The target is a Nudix hydrolase domain-containing protein from Candidatus Uhrbacteria, possibly a single domain of it, and the binder is an 87-residue minibinder.

Target: MGKFPENAKRVFHGVIFDVYQWEQKMFDGTTEIFERLERPDSVEVIATTPEGNILIQRQQQPDQEEWFTDVIAGRVESGEDHLEGAKRETLEETGYTSDEWVLIDTYSGFSKIVWAMSIFVARHYQKTAEQNLDAGERIEVREVTFNEFIDLVDSHKMKRVSFPIRERCIRAKYDPIKKEEFRKEIFGDL

Starting design: MEVDFEELEELVKDDPEALGGLKLIQYVIESGNESLEEVKKALIKGLKKAKDKKDLAEFVEAGIPALRFLPVENDFDFDFDFDFFSR

A model of the two together, with the target as the first chain:
Amino acid sequence: MGKFPENAKRVFHGVIFDVYQWEQKMFDGTTEIFERLERPDSVEVIATTPEGNILIQRQQQPDQEEWFTDVIAGRVESGEDHLEGAKRETLEETGYTSDEWVLIDTYSGFSKIVWAMSIFVARHYQKTAEQNLDAGERIEVREVTFNEFIDLVDSHKMKRVSFPIRERCIRAKYDPIKKEEFRKEIFGDL
Amino acid sequence: MEVDFEELEELVKDDPEALGGLKLIQYVIESGNESLEEVKKALIKGLKKAKDKKDLAEFVEAGIPALRFLPVENDFDFDFDFDFFSR
């Protein structure tokens, strides 16, 4: 009932997307075909070190020569809640672990797309393992200051970062109250 | 680009919330994301209709929630055109 009507059928099964269709009774009694996509949920992690820096990633993918800058992110796997997925992606992509995790935002797809993302802050990051990257990943971990992170987003050098974080960064640059609020979200009151 | 952002900034420079929202709209308009062209056109059109500080602040306030529905995801490289403004 929440995601799909009882009469919905999967009409396409893709690598990332499934497509569902159903016959929908309209207000005038006619019937139309409605359609909705489903994809795996996502997580995004803003990770901080004990020294007060933020981890960022430089990545290269096999079909592109250009490296890009990113934050920790990935898909939630079957049977995994969002926090479990965030911890797994962080460990796999960076080799780091954290002892404090805070959910700071969520958002979901439009009515035509079944998808949700959780955005976490992870604090006190320490490297505890080697990276465990997929064959299609090259990831180099870097540390930046809070102000450098904001500037990377504002200068369009952070290629992929969720809109909720993008908004926080842009507002922080031009509104001191928003900057302090964002700093507290990331680092806590300390 | 047919919008003078420096002029618009001057109208709202004493209102940090409106200024921040304007800058967020400018950020979206100046992005190279071609899948957002219809959204960019709608934002530019709305900015051009603003005649004073009040109009601009109201437009900015109304437009920011809509931007939250843009398809921004780190592992998502599919070019989606969400029909955000056509209805």

The binder's helix 2 lies against a helical stretch of the target. Binder Leu24 packs on target Phe163, Glu167 and Ile170, while binder Tyr27 hydrogen-bonds to target Arg166. From helix 4, binder Leu67 and Arg68 also meet target Phe163. All structures and outcomes here are computed, and none is measured. Each design is compared with the parent, the best design up to that point.

## Design 1

What does I64V do in helix 4?

Prediction: Computed binding is about unchanged. Both isoleucine and the smaller valine only graze target Glu167 and Arg171, so the lost methyl group probably contributes little. The parent stays.

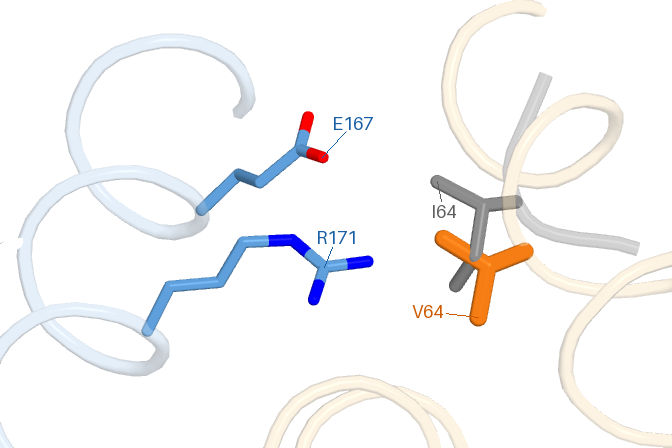
I64V near target Glu167 and Arg171, with the old side chain gray, the new one orange and target residues blue. Throughout, dashed lines are the polar contacts of just the one model drawn; the text goes by what most predictions agree on, which may be fewer bonds.

## Design 2

How does E17Q/G20N/F78L fare?

Prediction: It ranks far worse and is dropped. No reliable pose emerges. In the parent, binder Glu17 makes a backbone hydrogen bond to target Arg171, and binder Gly20 skims target Ile170, Arg171 and Tyr174. Asparagine may crowd that spot, but no mutation is tested alone.

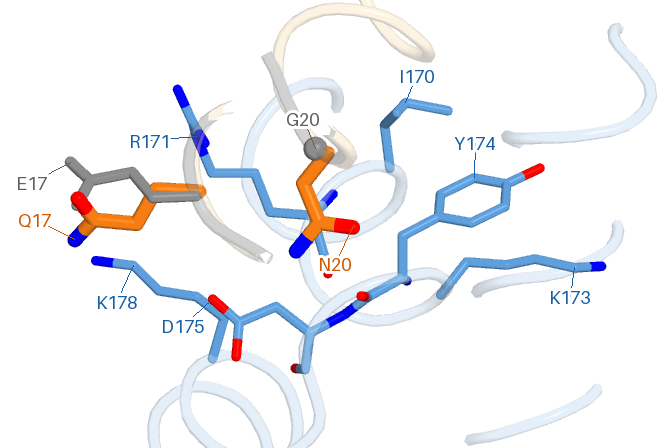
G20N and E17Q laid onto the parent's pose, near target Ile170, Arg171, Tyr174 and Asp175.

## Design 3

What follows from R68Y in helix 4?

Prediction: Predicted affinity increases, and this becomes the parent. Binder Arg68 gives up a salt bridge with target Asp105 and a hydrogen bond to the Thr106 backbone. In a shifted pose, tyrosine keeps the packing on target Phe163 and Pro164, adds Tyr107 and hydrogen-bonds to Glu167. A ring with a polar tip seems to suit this partly aromatic, partly acidic patch.

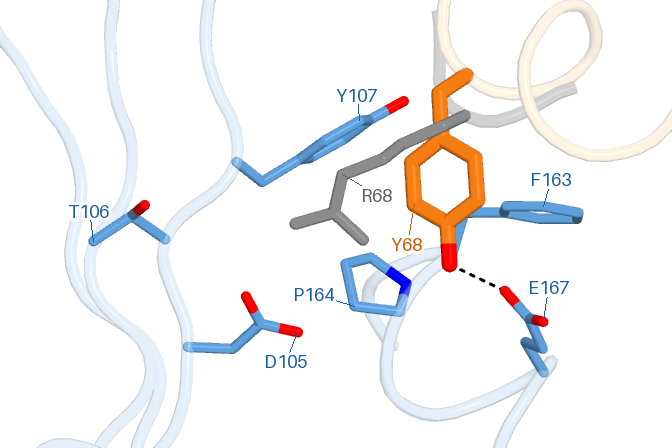
R68Y with target Asp105, Thr106, Tyr107, Phe163, Pro164 and Glu167.

## Design 4

What about G20A/G32D/F69M?

Prediction: Computed binding goes down, so the parent stays. Binder Ala20 packs on target Ile170 and Arg171, and binder Met69 on target Phe110, while position 32 remains out of contact. However, binder Tyr27 loses target Asp154, Ile170 and its hydrogen bond to the Val153 backbone, which may outweigh the gains.

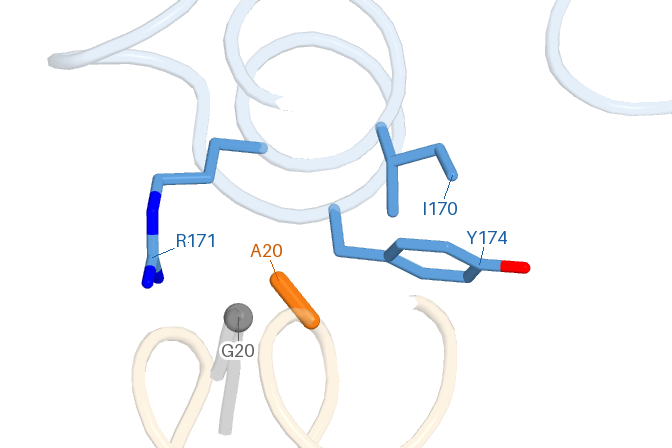
G20A beside target Ile170, Arg171 and Tyr174.

## Design 5

Does V72I, in the loop after helix 4, matter?

Prediction: It is predicted to be harmless but no help, and is not kept. The side chain moves from target Phe110 to Phe163 and Arg166. Binder Glu17 gains a salt bridge with target Arg171, while binder Val28 loses target Phe163, an apparently even trade.

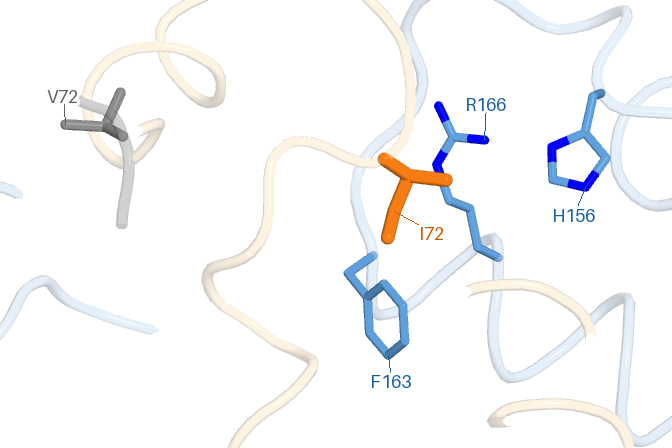
V72I near target His156, Phe163 and Arg166, with the old binder laid onto the new pose.

## Design 6

Where does L67V/P71V/F78I rank?

Prediction: It ranks worse and is set aside. Binder Val67 retains target Phe163 and binder Val71 joins it, while binder Ile78 only brushes target Arg160 and Val161. The shifted pose takes binder Tyr68 off target Tyr107, a possible cost that cannot be pinned on one mutation.

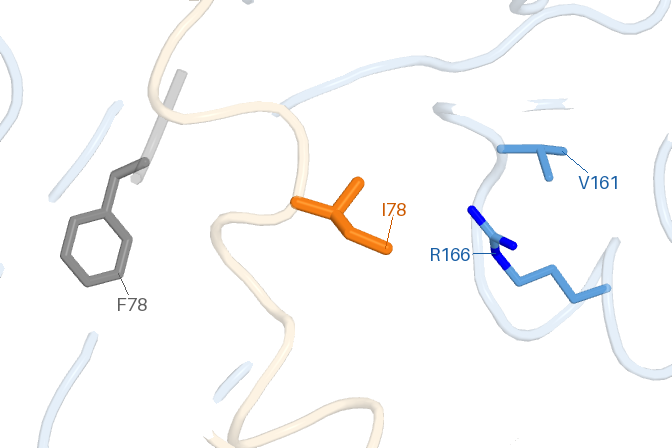
F78I near target Val161 and Arg166, with the old binder laid onto the new pose.

## Design 7

What comes of F69K/D77P/F84L?

Prediction: Predicted affinity holds about level, and the parent stays. Binder position 69 loses its faint touch on target Gly109 and Phe110, while binder Pro77 picks up Phe110. Position 84 has no stable contact either way, so these positions seem to carry little in this parent.

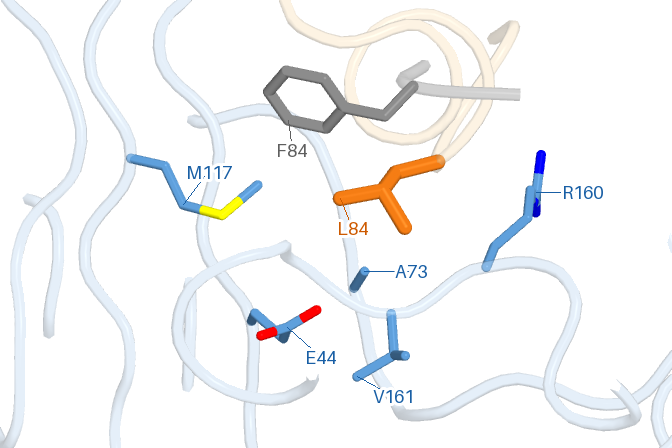
F84L near target Ala73, Met117, Arg160 and Val161, with the old binder laid onto the new pose.

## Design 8

What does G20A do by itself?

Prediction: Predicted affinity is lower, and glycine stays. Alanine again packs on target Ile170 and Arg171, and binder Tyr27 loses the same contacts as in design 4. Even a methyl group appears to nudge helix 2 out of place, which would also fit the result with asparagine in design 2.

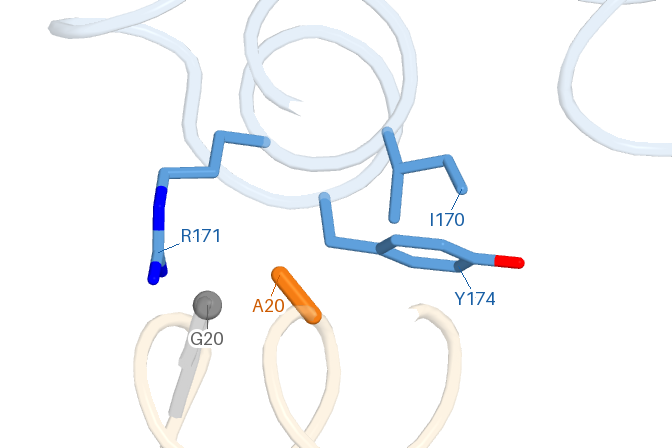
G20A with target Ile170, Arg171 and Tyr174.

## Design 9

How does the loop mutation F76N rank?

Prediction: It ranks about the same and is not kept. Binder Phe76 touches target Phe17 in the starting design but has no lasting contact in this parent, and neither does asparagine. Binder Glu17 gains a salt bridge with target Arg171 but nears the like-charged Asp175, effects that may cancel.

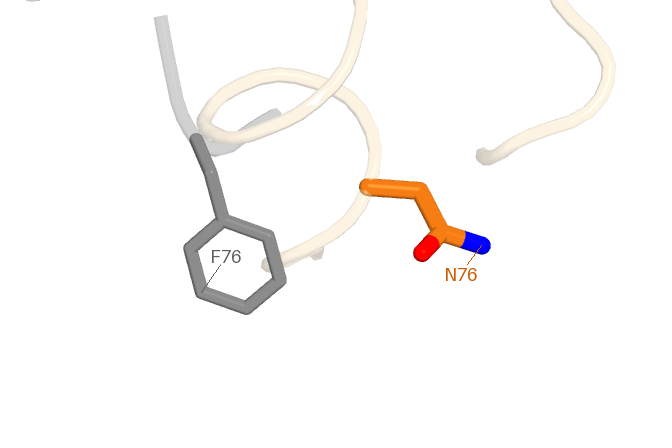
F76N, with the old binder laid onto the new pose and no target residue close enough to draw.

## Design 10

And D75E, next door?

Prediction: Computed binding barely moves, leaving the parent in place. The mutation lengthens the side chain while keeping its charge, and neither version makes steady contact with the target.

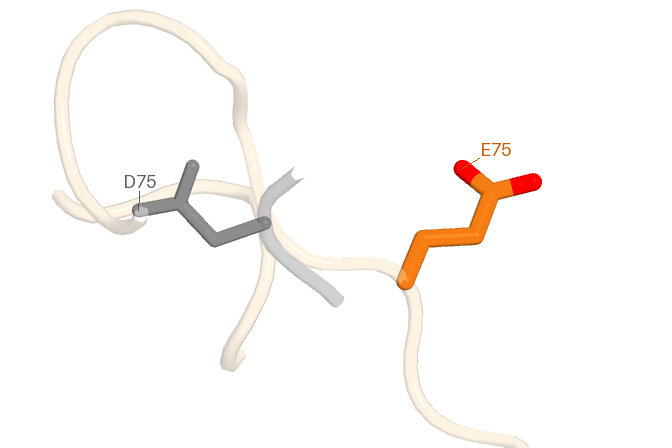
D75E, with the old binder laid onto the new pose and no target residue within drawing range.

## Design 11

What is the effect of D77N/D79F/F80Y?

Prediction: The set is predicted to be harmless, without benefit, and is not kept. Binder Phe79 reaches target Tyr107 and Trp115, while positions 77 and 80 stay unengaged. Binder Phe76 gains packing, and binder Asp83 forms a salt bridge with target Arg160. The contacts do not explain why these additions bring no gain.

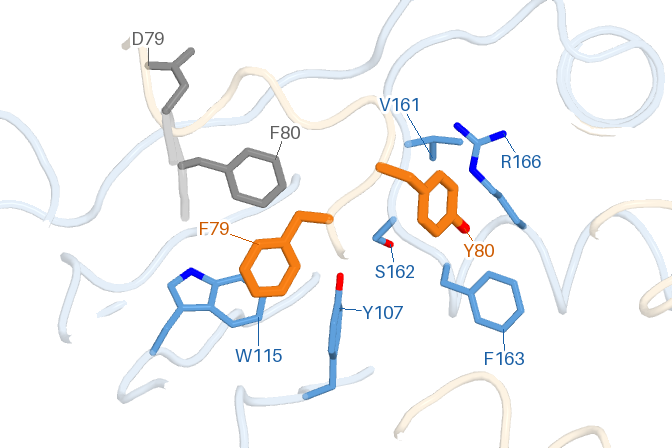
F80Y and D79F near target Tyr107, Trp115 and Phe163, with the old binder laid onto the new pose.

## Design 12

What happens with K23W/Y68I/F84V?

Prediction: Predicted affinity is far lower, and the design is discarded. The complex cannot be placed with confidence. In the parent, binder Lys23 packs on target Tyr174 and binder Tyr68 bridges target Tyr107 and Glu167. Isoleucine lacks tyrosine's ring and hydroxyl, and tryptophan adds bulk, so either could contribute; the valine is not cleared either.

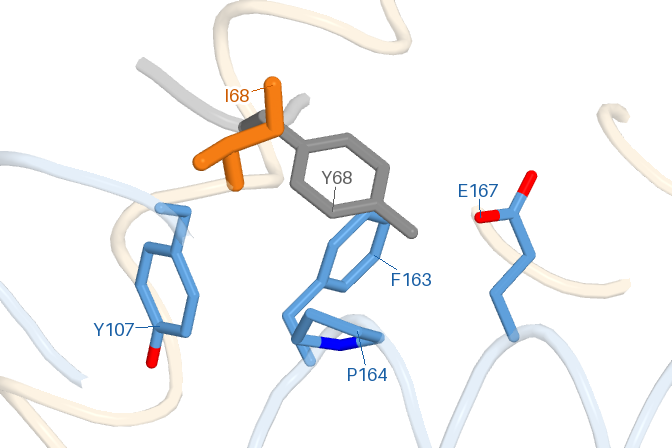
Y68I with target Tyr107, Phe163, Pro164 and Glu167.

## Design 13

How does Y68F compare?

Prediction: Computed binding goes down, so tyrosine stays. Phenylalanine packs on target Phe163 and Glu167 but loses the hydrogen bond to Glu167, along with Tyr107 and Pro164. Since only the hydroxyl is removed, that group likely both bonds and positions the ring. A new salt bridge from binder Asp83 to target Arg160 does not compensate.

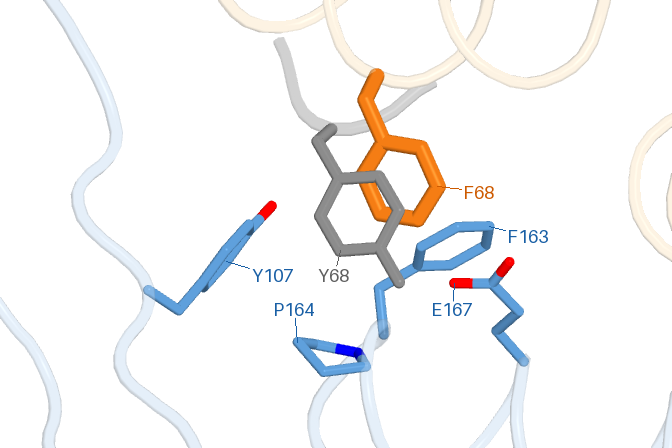
Y68F among target Tyr107, Phe163, Pro164 and Glu167.

## Design 14

What does L24I/S31E/F69M bring?

Prediction: Predicted affinity is higher, making this the new parent. Binder Ile24 keeps leucine's partners and adds target Arg171. Binder Glu31 packs on target His156, which serine only grazes, and Met69 makes no stable contact. As the pose shifts, binder Tyr27 lets go of target Val153 and Asp154, but helix 5 gains: binder Phe84 meets target Ser162 and Phe163, and binder Phe85 meets target Trp115. This broader packing may explain the result, though no single mutation can be credited.

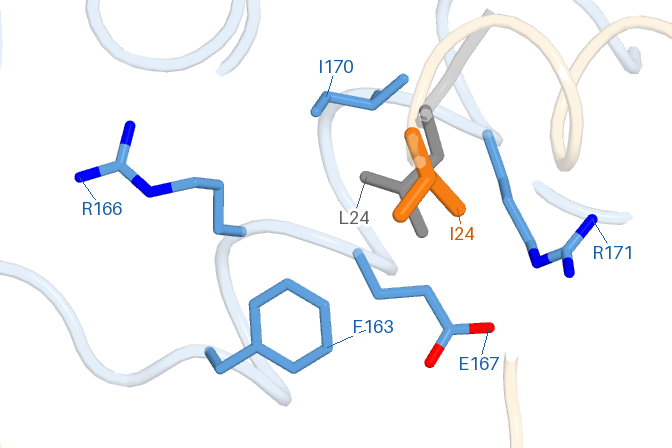
L24I with target Phe163, Arg166, Glu167, Ile170 and Arg171.

## Design 15

How does Y68K/F85E/R87I fare?

Prediction: It is predicted to be harmful and is dropped. Binder Lys68 and Glu85 form salt bridges with target Glu167 and Arg75, respectively. But position 68 loses its aromatic packing, and position 85 leaves target Arg39, Ile113 and Trp115. Binder Ile87 lacks arginine's salt bridge with target Asp70 and hydrogen bonds to the Val71 and Arg160 backbones. The new charge pairs seem a poor exchange.

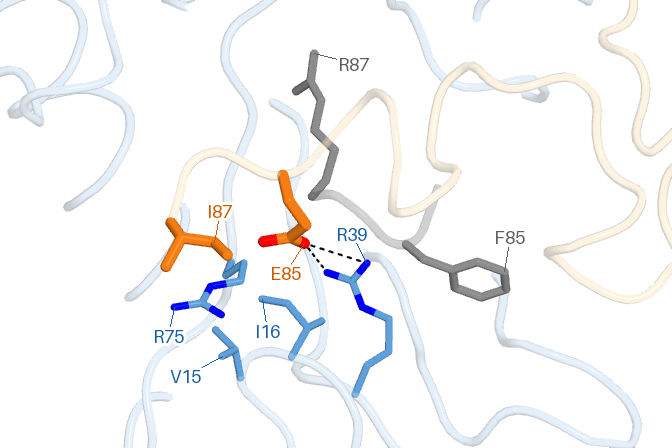
R87I and F85E near target Val15, Ile16, Arg39 and Arg75, with the old binder laid onto the new pose.

## Design 16

What about Y68V/F85E/R87L?

Prediction: Predicted affinity decreases, and the parent stands. Binder Val68 retains only target Phe163, while Glu85 and Leu87 find no steady partners. As in design 15, binder Phe84 comes off target Tyr107, Ser162 and Phe163. Both designs suggest that the binder's tail matters, but both also remove Tyr68, so the causes cannot be separated.

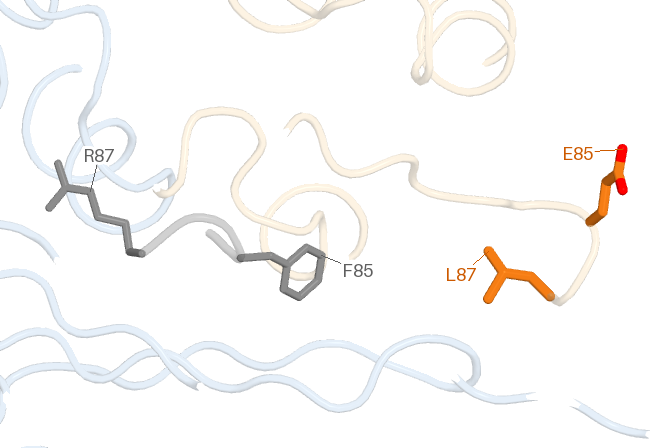
R87L and F85E, with the old binder laid onto the new pose and no target residue near enough to show.

## Design 17

What results from L67Y/E73I/F80T?

Prediction: It ranks worse and is not kept. Binder positions 67 and 80 both leave target Phe163, as does binder Ile24, although binder Ile73 arrives there. Binder Tyr68 also loses target Tyr107. Thinner hydrophobic cover around Phe163 is a plausible cause.

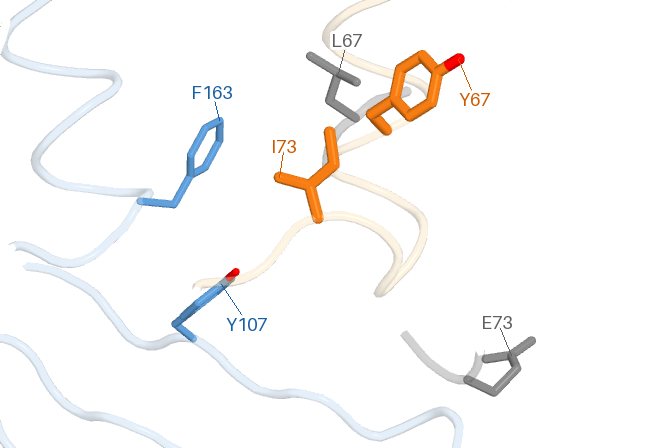
E73I and L67Y near target Tyr107 and Phe163, with the old binder laid onto the new pose.

## What the target wants

The best overall is design 14, carrying L24I/S31E/R68Y/F69M. It ranks far better than the start, and its predicted interface is confident.

Final design: MEVDFEELEELVKDDPEALGGLKIIQYVIEEGNESLEEVKKALIKGLKKAKDKKDLAEFVEAGIPALYMLPVENDFDFDFDFDFFSR

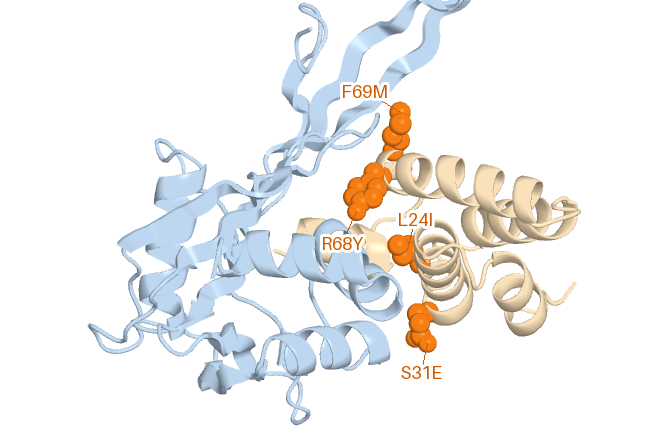
The final complex, with the target pale blue, the binder pale orange and side chains that differ from the start as orange spheres.

The predictions favor a hydrophobic cluster around target Phe163, supplied by binder Ile24, Val28, Leu67, Tyr68, Phe80 and Phe84. Tyrosine at binder position 68 has the clearest support, with a ring for target Tyr107 and Pro164 and a hydroxyl for Glu167. Along helix 2, they favor glycine at position 20, with binder Tyr27 bonded to target Arg166 and binder Leu19 and Lys23 against target Tyr174.

With less certainty, because these positions change only in combination, they favor binder Glu31 beside target His156, an aromatic at position 85 against target Ile113 and Trp115, and arginine at position 87 for target Asp70.

They disfavor a side chain at binder position 20, loss of the Tyr68 hydroxyl, and trading aromatic packing for salt bridges. The single mutations tried at binder positions 64, 72, 75 and 76 make little predicted difference, and extra contacts alone do not assure higher computed affinity.